# Editing a nanobody against a RelE/ParE family toxin

The starting design is a 125-residue nanobody (VHH) modelled against a type II toxin-antitoxin system RelE/ParE family toxin from Streptomycetaceae. Every structure here is computed, so each effect on binding is a prediction and not a measurement.

Target sequence: MSRYRITYSHRAETGLASLAPGVRTQVESQIARSVGNDPYGHGSAPVGKDKDLRDATIGRFVIIRYKITSNALVVTVLRAVAPW

Starting nanobody: QVQLVESGGGVVQTGDSLMLSCTVSGHTSSVDIVGWFRQTPRKQREFVAAILVGSGVTIYGNSVKGRFTVSRDNAKNMVYLRMNSLKPEDTAVYFCAVKIFTDDSDDGFTSETYWGQGTQVTVSS

Predicted starting complex, target first:
């Protein structure tokens, strides 16, 4: 169980649905293990000046944007895309 | 509307380095992801690398990981691809591409992709 609870916005769910089912499962598992335990690490970077709005690469080809609500221990994935 | 112009291609030898530039113009405030692709005559277009311009997060194709670096200069609306340790199999036309995400009223998003015309890189043995 990760330190942070992972939730997905509708836009993120739509992006994940575009992935092959096996890829989606791997991506969701990696998000739980990496972002869910250390949302400020694992190669993530803040978007602009907001330290709690972050982009990260998951696996080889998937990029996520997520928002950290640290006082609630929640990460909300706002989008997930394979860039091409 | 976004326009893309690649530059920096040429003929080099195995082991050389080369830097490609992509100049992005037009409605650049909507640009989110800038990527590099390459095409050889008999193969489908291959993903090389990409950068998210807002965060600087990068992603690399397996064949170039560790050898190529993508970077950005947001003030100049430029994205770069530094290619080190070039091999003959890196010979291709390299394309810059921009992906733009737009919100729409159905709570999803639409993406548009714009391509440059490409720049030739030839690596001789």
């Amino acid at each position: 169980m990760s330190r942070y609870r992972i939730t997905y916005s509708h836009r993120a769910e739509t992006g994940l649905a575009s992935l092959a089912p096996g890829v989606r499962t791997q991506v969701e598992s990696q998000i739980a293990r990496s972002v869910g335990n250390d949302p400020y690490g694992h190669g993530s970077a803040p978007v602009g000046k907001d330290k709690d709005l972050r982009d990260a690469t998951i696996g080889r080809f998937v990029i996520i944007r997520y928002k950290i609500t640290s006082n609630a221990l929640v990460v909300t994935v706002l989008r997930a895309v394979a860039p091409w | 509307q976004v326009q893309l112009v690649e530059s920096g291609g040429g003929v080099v030898q195995t082991g050389d380095s080369l830097m490609l530039s992509c100049t992005v113009s037009g409605h650049t405030s909507s640009v989110d992801i800038v990527g590099w692709f390459r095409q050889t005559p008999r193969k489908q277009r291959e993903f090389v690398a990409a950068i998210l311009v807002g965060s600087g997060v990068t992603i690399y194709g397996n064949s170039v990981k560790g050898r190529f670096t993508v970077s950005r200069d947001n003030a100049k609306n430029m994205v770069y691809l530094r290619m080190n340790s070039l091999k003959p199999e890196d010979t291709a036309v390299y394309f810059c591409a921009v992906k733009i995400f737009t919100d729409d009223s159905d709570d999803g998003f639409t993406s548009e992709t714009y391509w440059g015309q490409g720049t030739q890189v030839t690596v001789s043995s």

Residues are numbered sequentially along each chain, without an antibody numbering scheme. The binder's CDR2 lies against the target strands carrying D55, T57 and I63 and the loop from A45 to G48. In CDR1, binder D32 forms salt bridges with target R65 and R79, while CDR3 reaches target R11 and V81. The target's last residue, W84, rests against binder I33, F37, F47, K99 and T113.

Each variant edits the current lead, the best design so far, and is compared with it.

## 1. D32N + L52F + G108Y

With D32N + L52F + G108Y, computed binding goes down sharply. Binder D32 loses the charge that paired with target R65 and R79, L52 becomes bulkier where it lay against target D55 and I63, and a large ring replaces G108 near target R11. No reliable pose emerges, and the damage cannot be assigned to one edit.

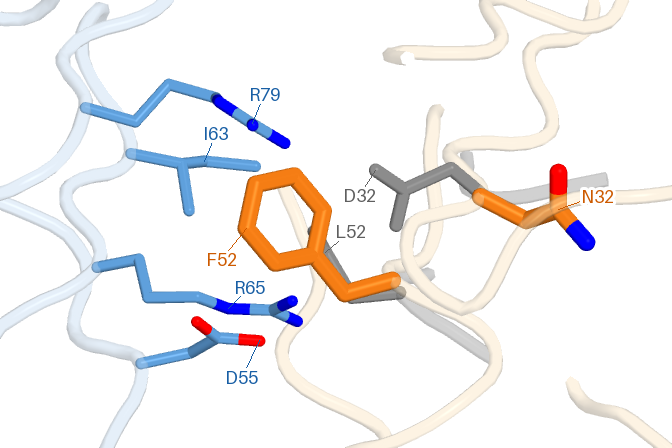
L52F and D32N near target D55, I63, R65 and R79, with old side chains in gray, new ones in orange and target residues in blue. The close-ups each come from a single predicted structure, whose polar contacts are dashed; the text follows the consensus of the predictions, so the two can differ.

## 2. I33A + L52K + D103L

I33A + L52K + D103L is expected to hurt badly. The edits shorten a side chain that touched target W84, put a charge beside target D55 and I63, and remove the acid that paired with target R11. Any of these could contribute, but the modelled complex is too uncertain to show new contacts.

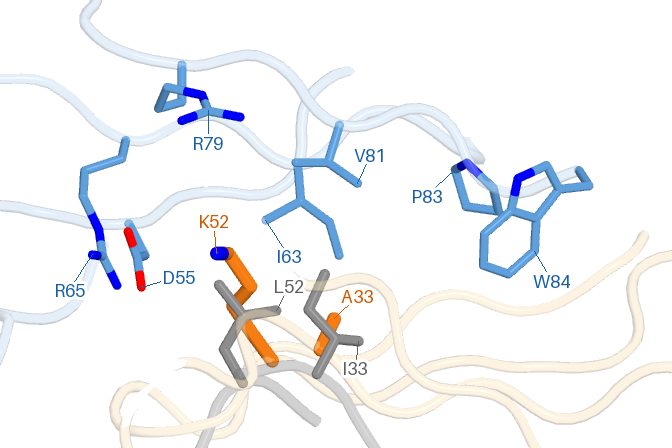
L52K and I33A with target D55, I63, R65, R79, V81, P83 and W84.

## 3. E112Y

The CDR3 edit E112Y is expected to enhance affinity. The glutamate had no lasting contact, whereas tyrosine lies against target P83 and W84 and hydrogen-bonds to the P83 backbone. Aromatic rings generally pair well with proline and tryptophan.

Nearby, binder K99 trades its packing on target W84 for hydrogen bonds to the backbone of A82 and W84. Binder I33 leaves W84, and D32 loses its salt bridge to target R65. This variant becomes the current lead.

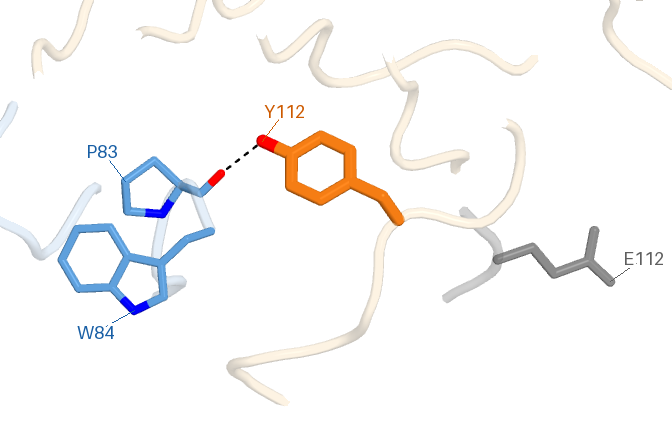
E112Y beside target P83 and W84, with the old binder overlaid on the new pose.

## 4. Y112V

Computed binding goes down with Y112V. Valine keeps no regular contact with the target, and binder K99 loses its hydrogen bonds to target A82 and W84. The earlier contacts of binder D32, I33 and K99 return, apparently without compensating. The lead keeps its tyrosine.

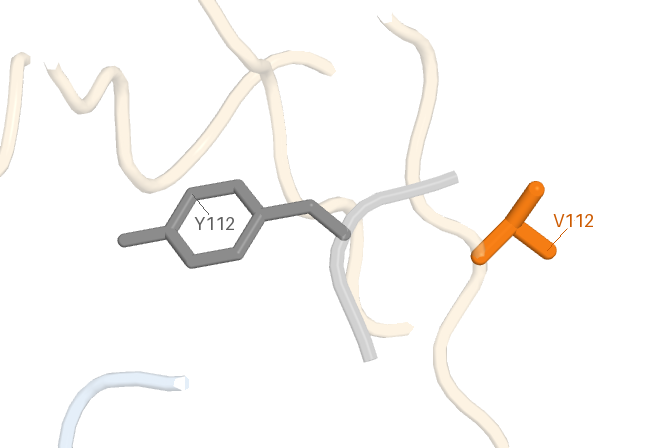
Y112V, with the old binder overlaid on the new pose and no target residue close enough to draw.

## 5. V57S

V57S, in CDR2, is expected to reduce affinity greatly. Valine rested on target D55, but serine only grazes target G43 and T57. Binder L52 also leaves target D55, G54 loses its backbone hydrogen bond to target G48, and S55 leaves target V47. The small nonpolar side chain probably helps seat the whole loop.

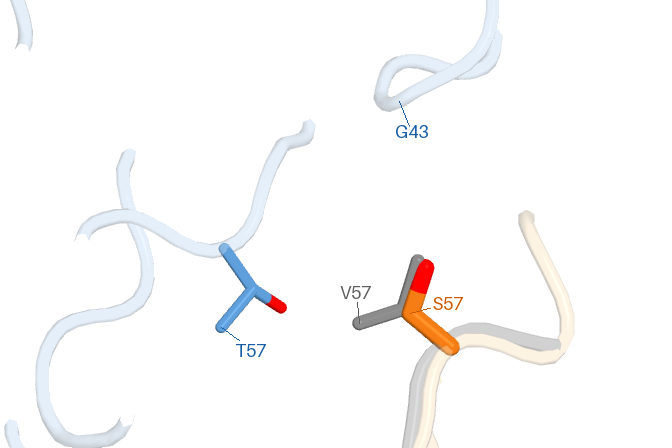
V57S near target G43 and T57, with the old binder overlaid on the new pose.

## 6. G54K

G54K is expected to help. This CDR2 position keeps its backbone hydrogen bond to target G48 and gains a side chain that lies against target V47. Binder D32 also regains its salt bridge to target R65. The lysine's charge comes close to that same arginine, but the added packing seems to outweigh any repulsion. The lead now carries G54K and E112Y.

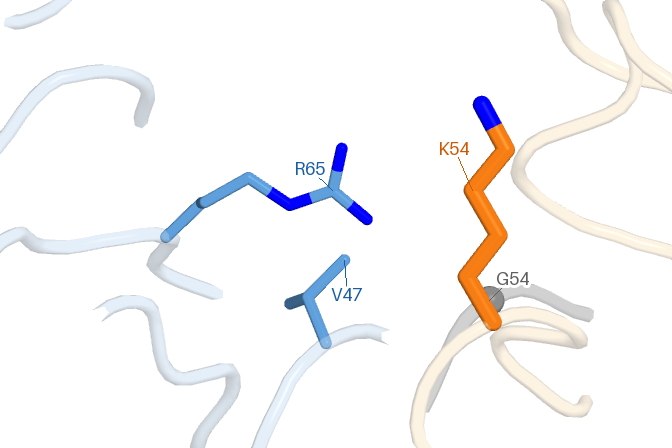
G54K beside target V47 and R65.

## 7. A50P + D107L + F109N

For A50P + D107L + F109N, computed binding goes down. Proline improves on the alanine's faint contact with target P83, and L107 merely brushes target R11 where the aspartate had no stable partner. Binder F109 had covered target G15, L19, V81 and A82, a patch that asparagine leaves, and F37 loses target W84. The lost nonpolar packing is a plausible cause, though the edits are not separated.

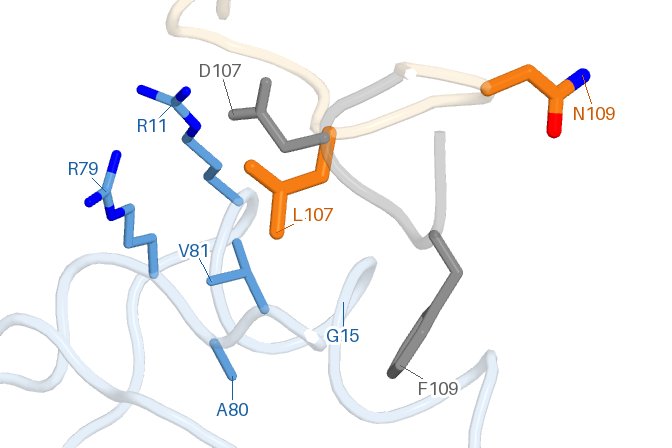
F109N and D107L near target R11, G15, R79, A80 and V81, with the old binder overlaid on the new pose.

## 8. D106S

D106S leaves predicted affinity about the same. The CDR3 aspartate only skimmed target T14, and serine has no persistent contact, so little seems to be at stake. The lead is unchanged.

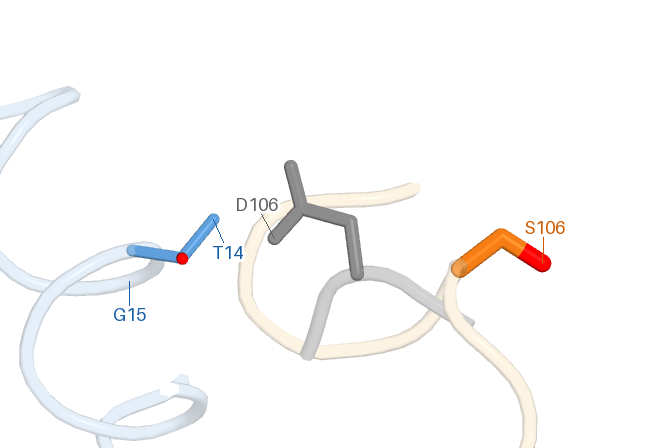
D106S near target T14 and G15.

## 9. D32E + L52F + K99H

The combination D32E + L52F + K99H is expected to hurt. Binder E32 retains the salt bridge to target R65, and F52 keeps target D55 and I63 while also reaching R65. Histidine, however, loses the lysine's hydrogen bonds to the backbone of target A82 and W84, and binder Y112 comes off W84. A looser hold on the target's tail may be responsible, but the other edits could contribute.

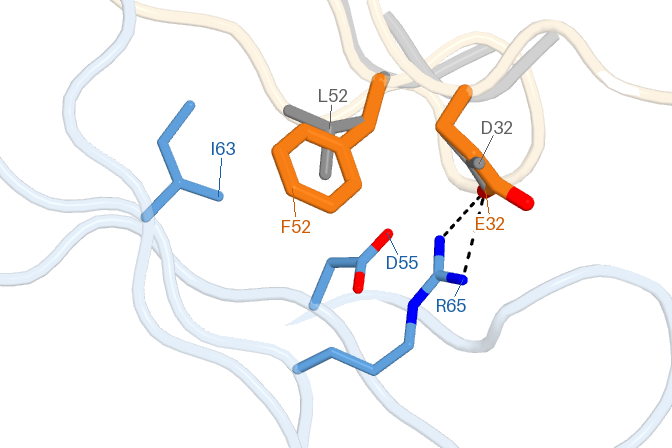
L52F and D32E with target D55, I63 and R65.

## 10. D106Q

With D106Q, computed binding hardly moves. Glutamine touches target T14 as lightly as aspartate did. Together with the serine result, this suggests that the charge at binder position 106 matters little in this lead, which keeps D106.

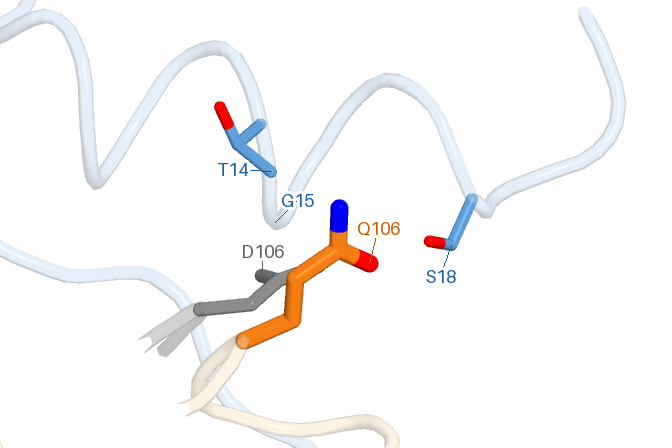
D106Q near target T14, G15 and S18.

## 11. K54R

K54R is expected to be roughly neutral. Arginine reproduces the packing on target V47, the backbone hydrogen bond to target G48 and the close approach to target R65. Either long side chain appears to serve, and lysine stays.

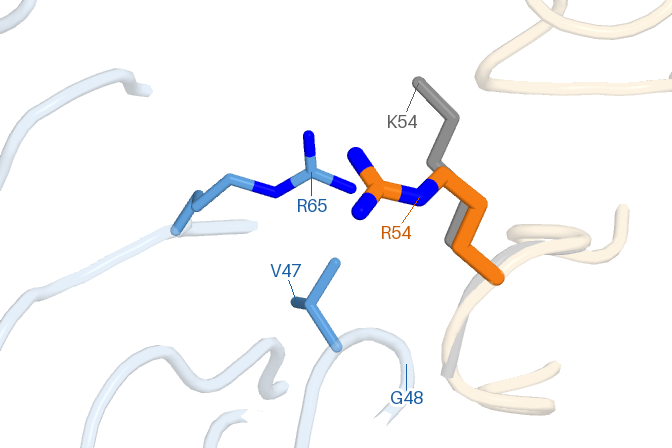
K54R beside target V47, G48 and R65.

## 12. S105D

Predicted binding holds about steady after S105D. Serine brushed target R11, and aspartate brushes H10 and R11 without forming a salt bridge. Binder D104 gains a backbone hydrogen bond to target R11, with no clear benefit. An acid placed near an arginine does not necessarily pair with it, and the edit is not kept.

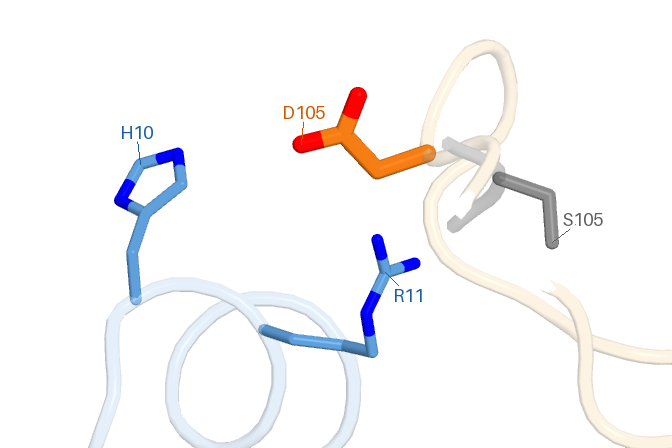
S105D near target H10 and R11.

## 13. Y112L

Y112L is expected to reduce affinity. Leucine keeps neither the tyrosine's packing on target P83 and W84 nor its hydrogen bond, and binder K99 lets go of the target A82 backbone. As with valine, a nonpolar side chain alone seems insufficient.

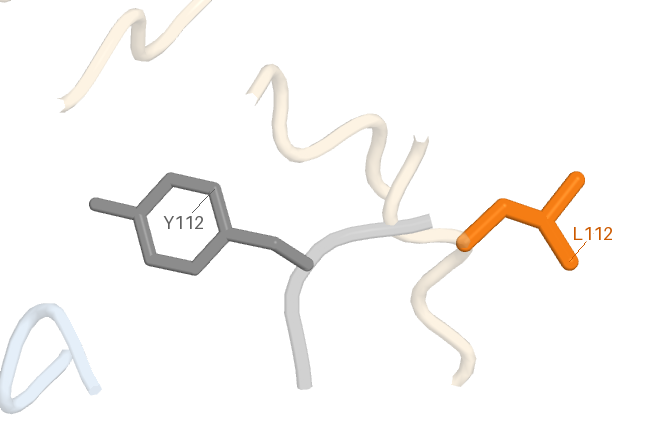
Y112L, with the old binder overlaid on the new pose and no target residue close enough to draw.

## 14. S55I + S105R + Y112R

Computed binding falls steeply with S55I + S105R + Y112R. Binder S55 had fitted against target A45, V47 and D55, hydrogen-bonding to D55 as isoleucine's side chain cannot. The other edits put a positive charge near target R11 and remove the ring from target P83 and W84. The model finds no dependable pose, leaving each edit's share unknown.

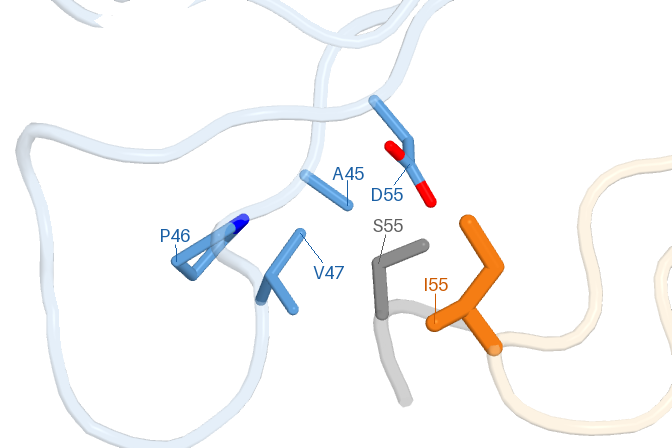
S55I with target A45, P46, V47 and D55.

## 15. Y112R

On its own, Y112R is expected to hurt. Arginine does not settle on target P83 or W84, and binder K99 again loses its hydrogen bond to target A82, so length and polarity apparently cannot replace the ring. The drop is smaller than in variant 14, suggesting that S55I, S105R or both added to that loss.

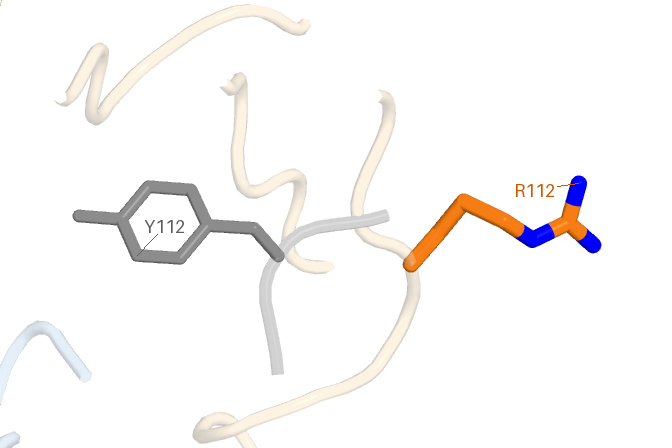
Y112R, with the old binder overlaid on the new pose and no target residue close enough to draw.

## 16. L52Y

L52Y is expected to reduce affinity substantially. Tyrosine touches target D55 and I63 just as leucine did, while binder I59 shifts from target F61 to I63. These contacts do not explain so large a loss. Crowding is possible, and would be consistent with the declines in both variants containing L52F.

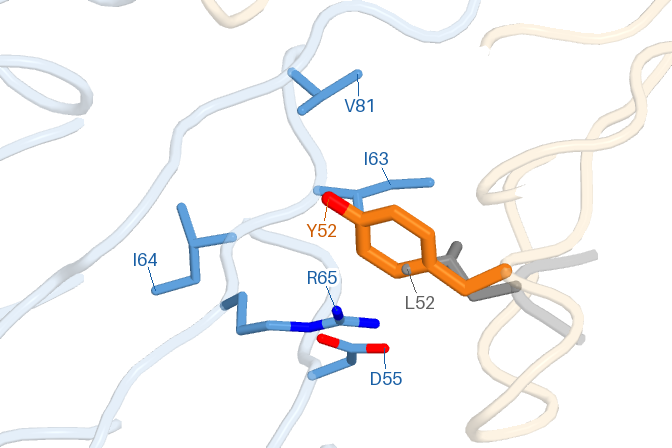
L52Y among target D55, I63, I64, R65 and V81.

## 17. V57N

With V57N, computed binding goes far down. Asparagine still touches target D55 but loses the valine's contact with A56, and binder I59 moves off target T57 and F61 onto I63. Like serine, this polar replacement disturbs its neighbors, supporting a role for valine in positioning CDR2.

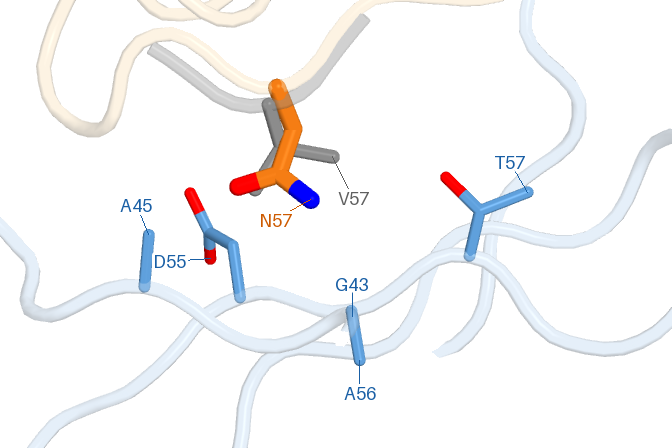
V57N with target G43, A45, D55, A56 and T57.

## 18. T102S + D103S + T110L

The CDR3 edits T102S + D103S + T110L are expected to enhance affinity. Binder positions 102 and 103 keep their backbone hydrogen bonds to target R79 and R11, respectively. Leucine reaches the nonpolar target V81, where threonine had no consistent contact. That packing is a reasonable explanation, although no variant tests it alone. All three edits join the lead.

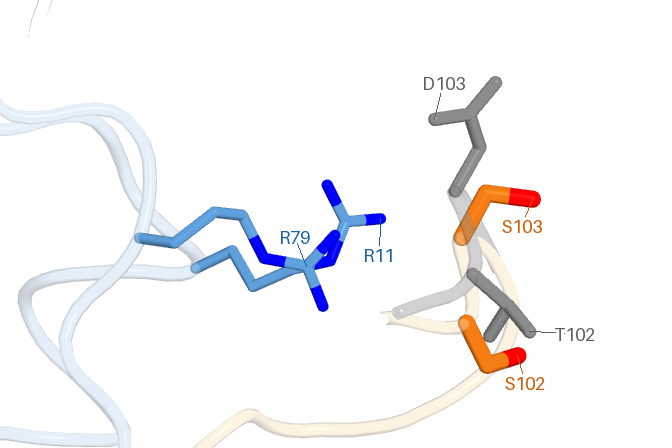
T102S and D103S beside target R11 and R79.

## 19. S55T

S55T is expected to hurt severely. Serine nestled against target A45, V47 and D55 and hydrogen-bonded to D55, whereas threonine only brushes A45. Binder K54 also loses its hold on target V47 and G48. Since threonine retains a hydroxyl, the likely problem is too little room for its extra methyl group. Serine stays.

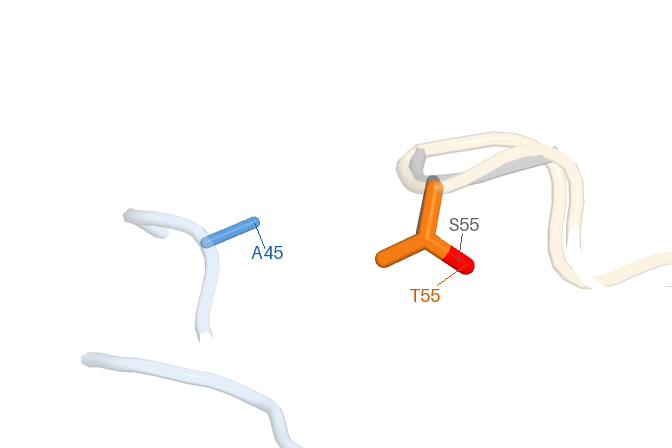
S55T near target A45, with the old binder overlaid on the new pose.

## The final design

The best design is variant 18, carrying G54K + T102S + D103S + T110L + E112Y. Its modelled interface is confident, and its predicted binding is far better than that of the start.

Final nanobody: QVQLVESGGGVVQTGDSLMLSCTVSGHTSSVDIVGWFRQTPRKQREFVAAILVKSGVTIYGNSVKGRFTVSRDNAKNMVYLRMNSLKPEDTAVYFCAVKIFSSDSDDGFLSYTYWGQGTQVTVSS

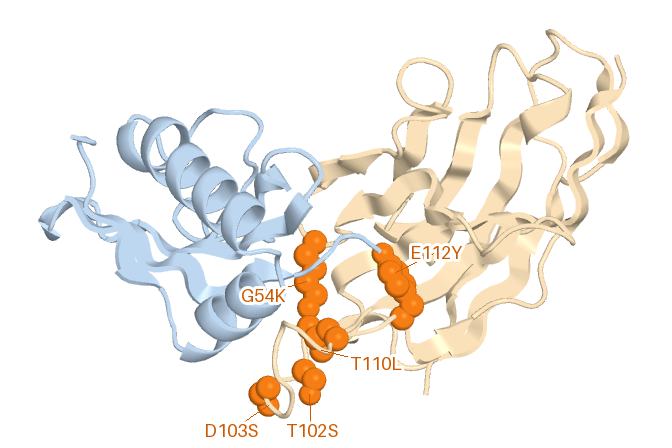
The final complex, with the target in pale blue, the binder in pale orange and side chains that differ from the start as orange spheres.

## What this target wants

At the target's tail, the predictions favor tyrosine at binder position 112, covering P83 and W84 and hydrogen-bonding to the backbone. Glutamate, valine, leucine and arginine all do less well. Binder K99 bonds to the same tail, while framework F37 and F47 supply more aromatic packing.

Around target D55, they favor a close CDR2 fit: leucine at binder position 52, a small serine at 55 and nonpolar valine at 57. Tyrosine at 52, threonine at 55, and serine or asparagine at 57 are the clearest things to avoid. Position 54 benefits from a long side chain, lysine or arginine, against target V47.

Elsewhere, the favored design pairs the acid at binder position 32 with target R65 and places F101 and L110 against target V81. Backbone hydrogen bonds tie binder positions 101 to 103 to target R79 and R11, and D107 forms a salt bridge with R79 in the final model, though its value is not tested alone. Positions 105 and 106 tolerate the polar swaps tried singly. Overall, the predictions favor adding packing at the tail and at target V47 while preserving the fit around target D55.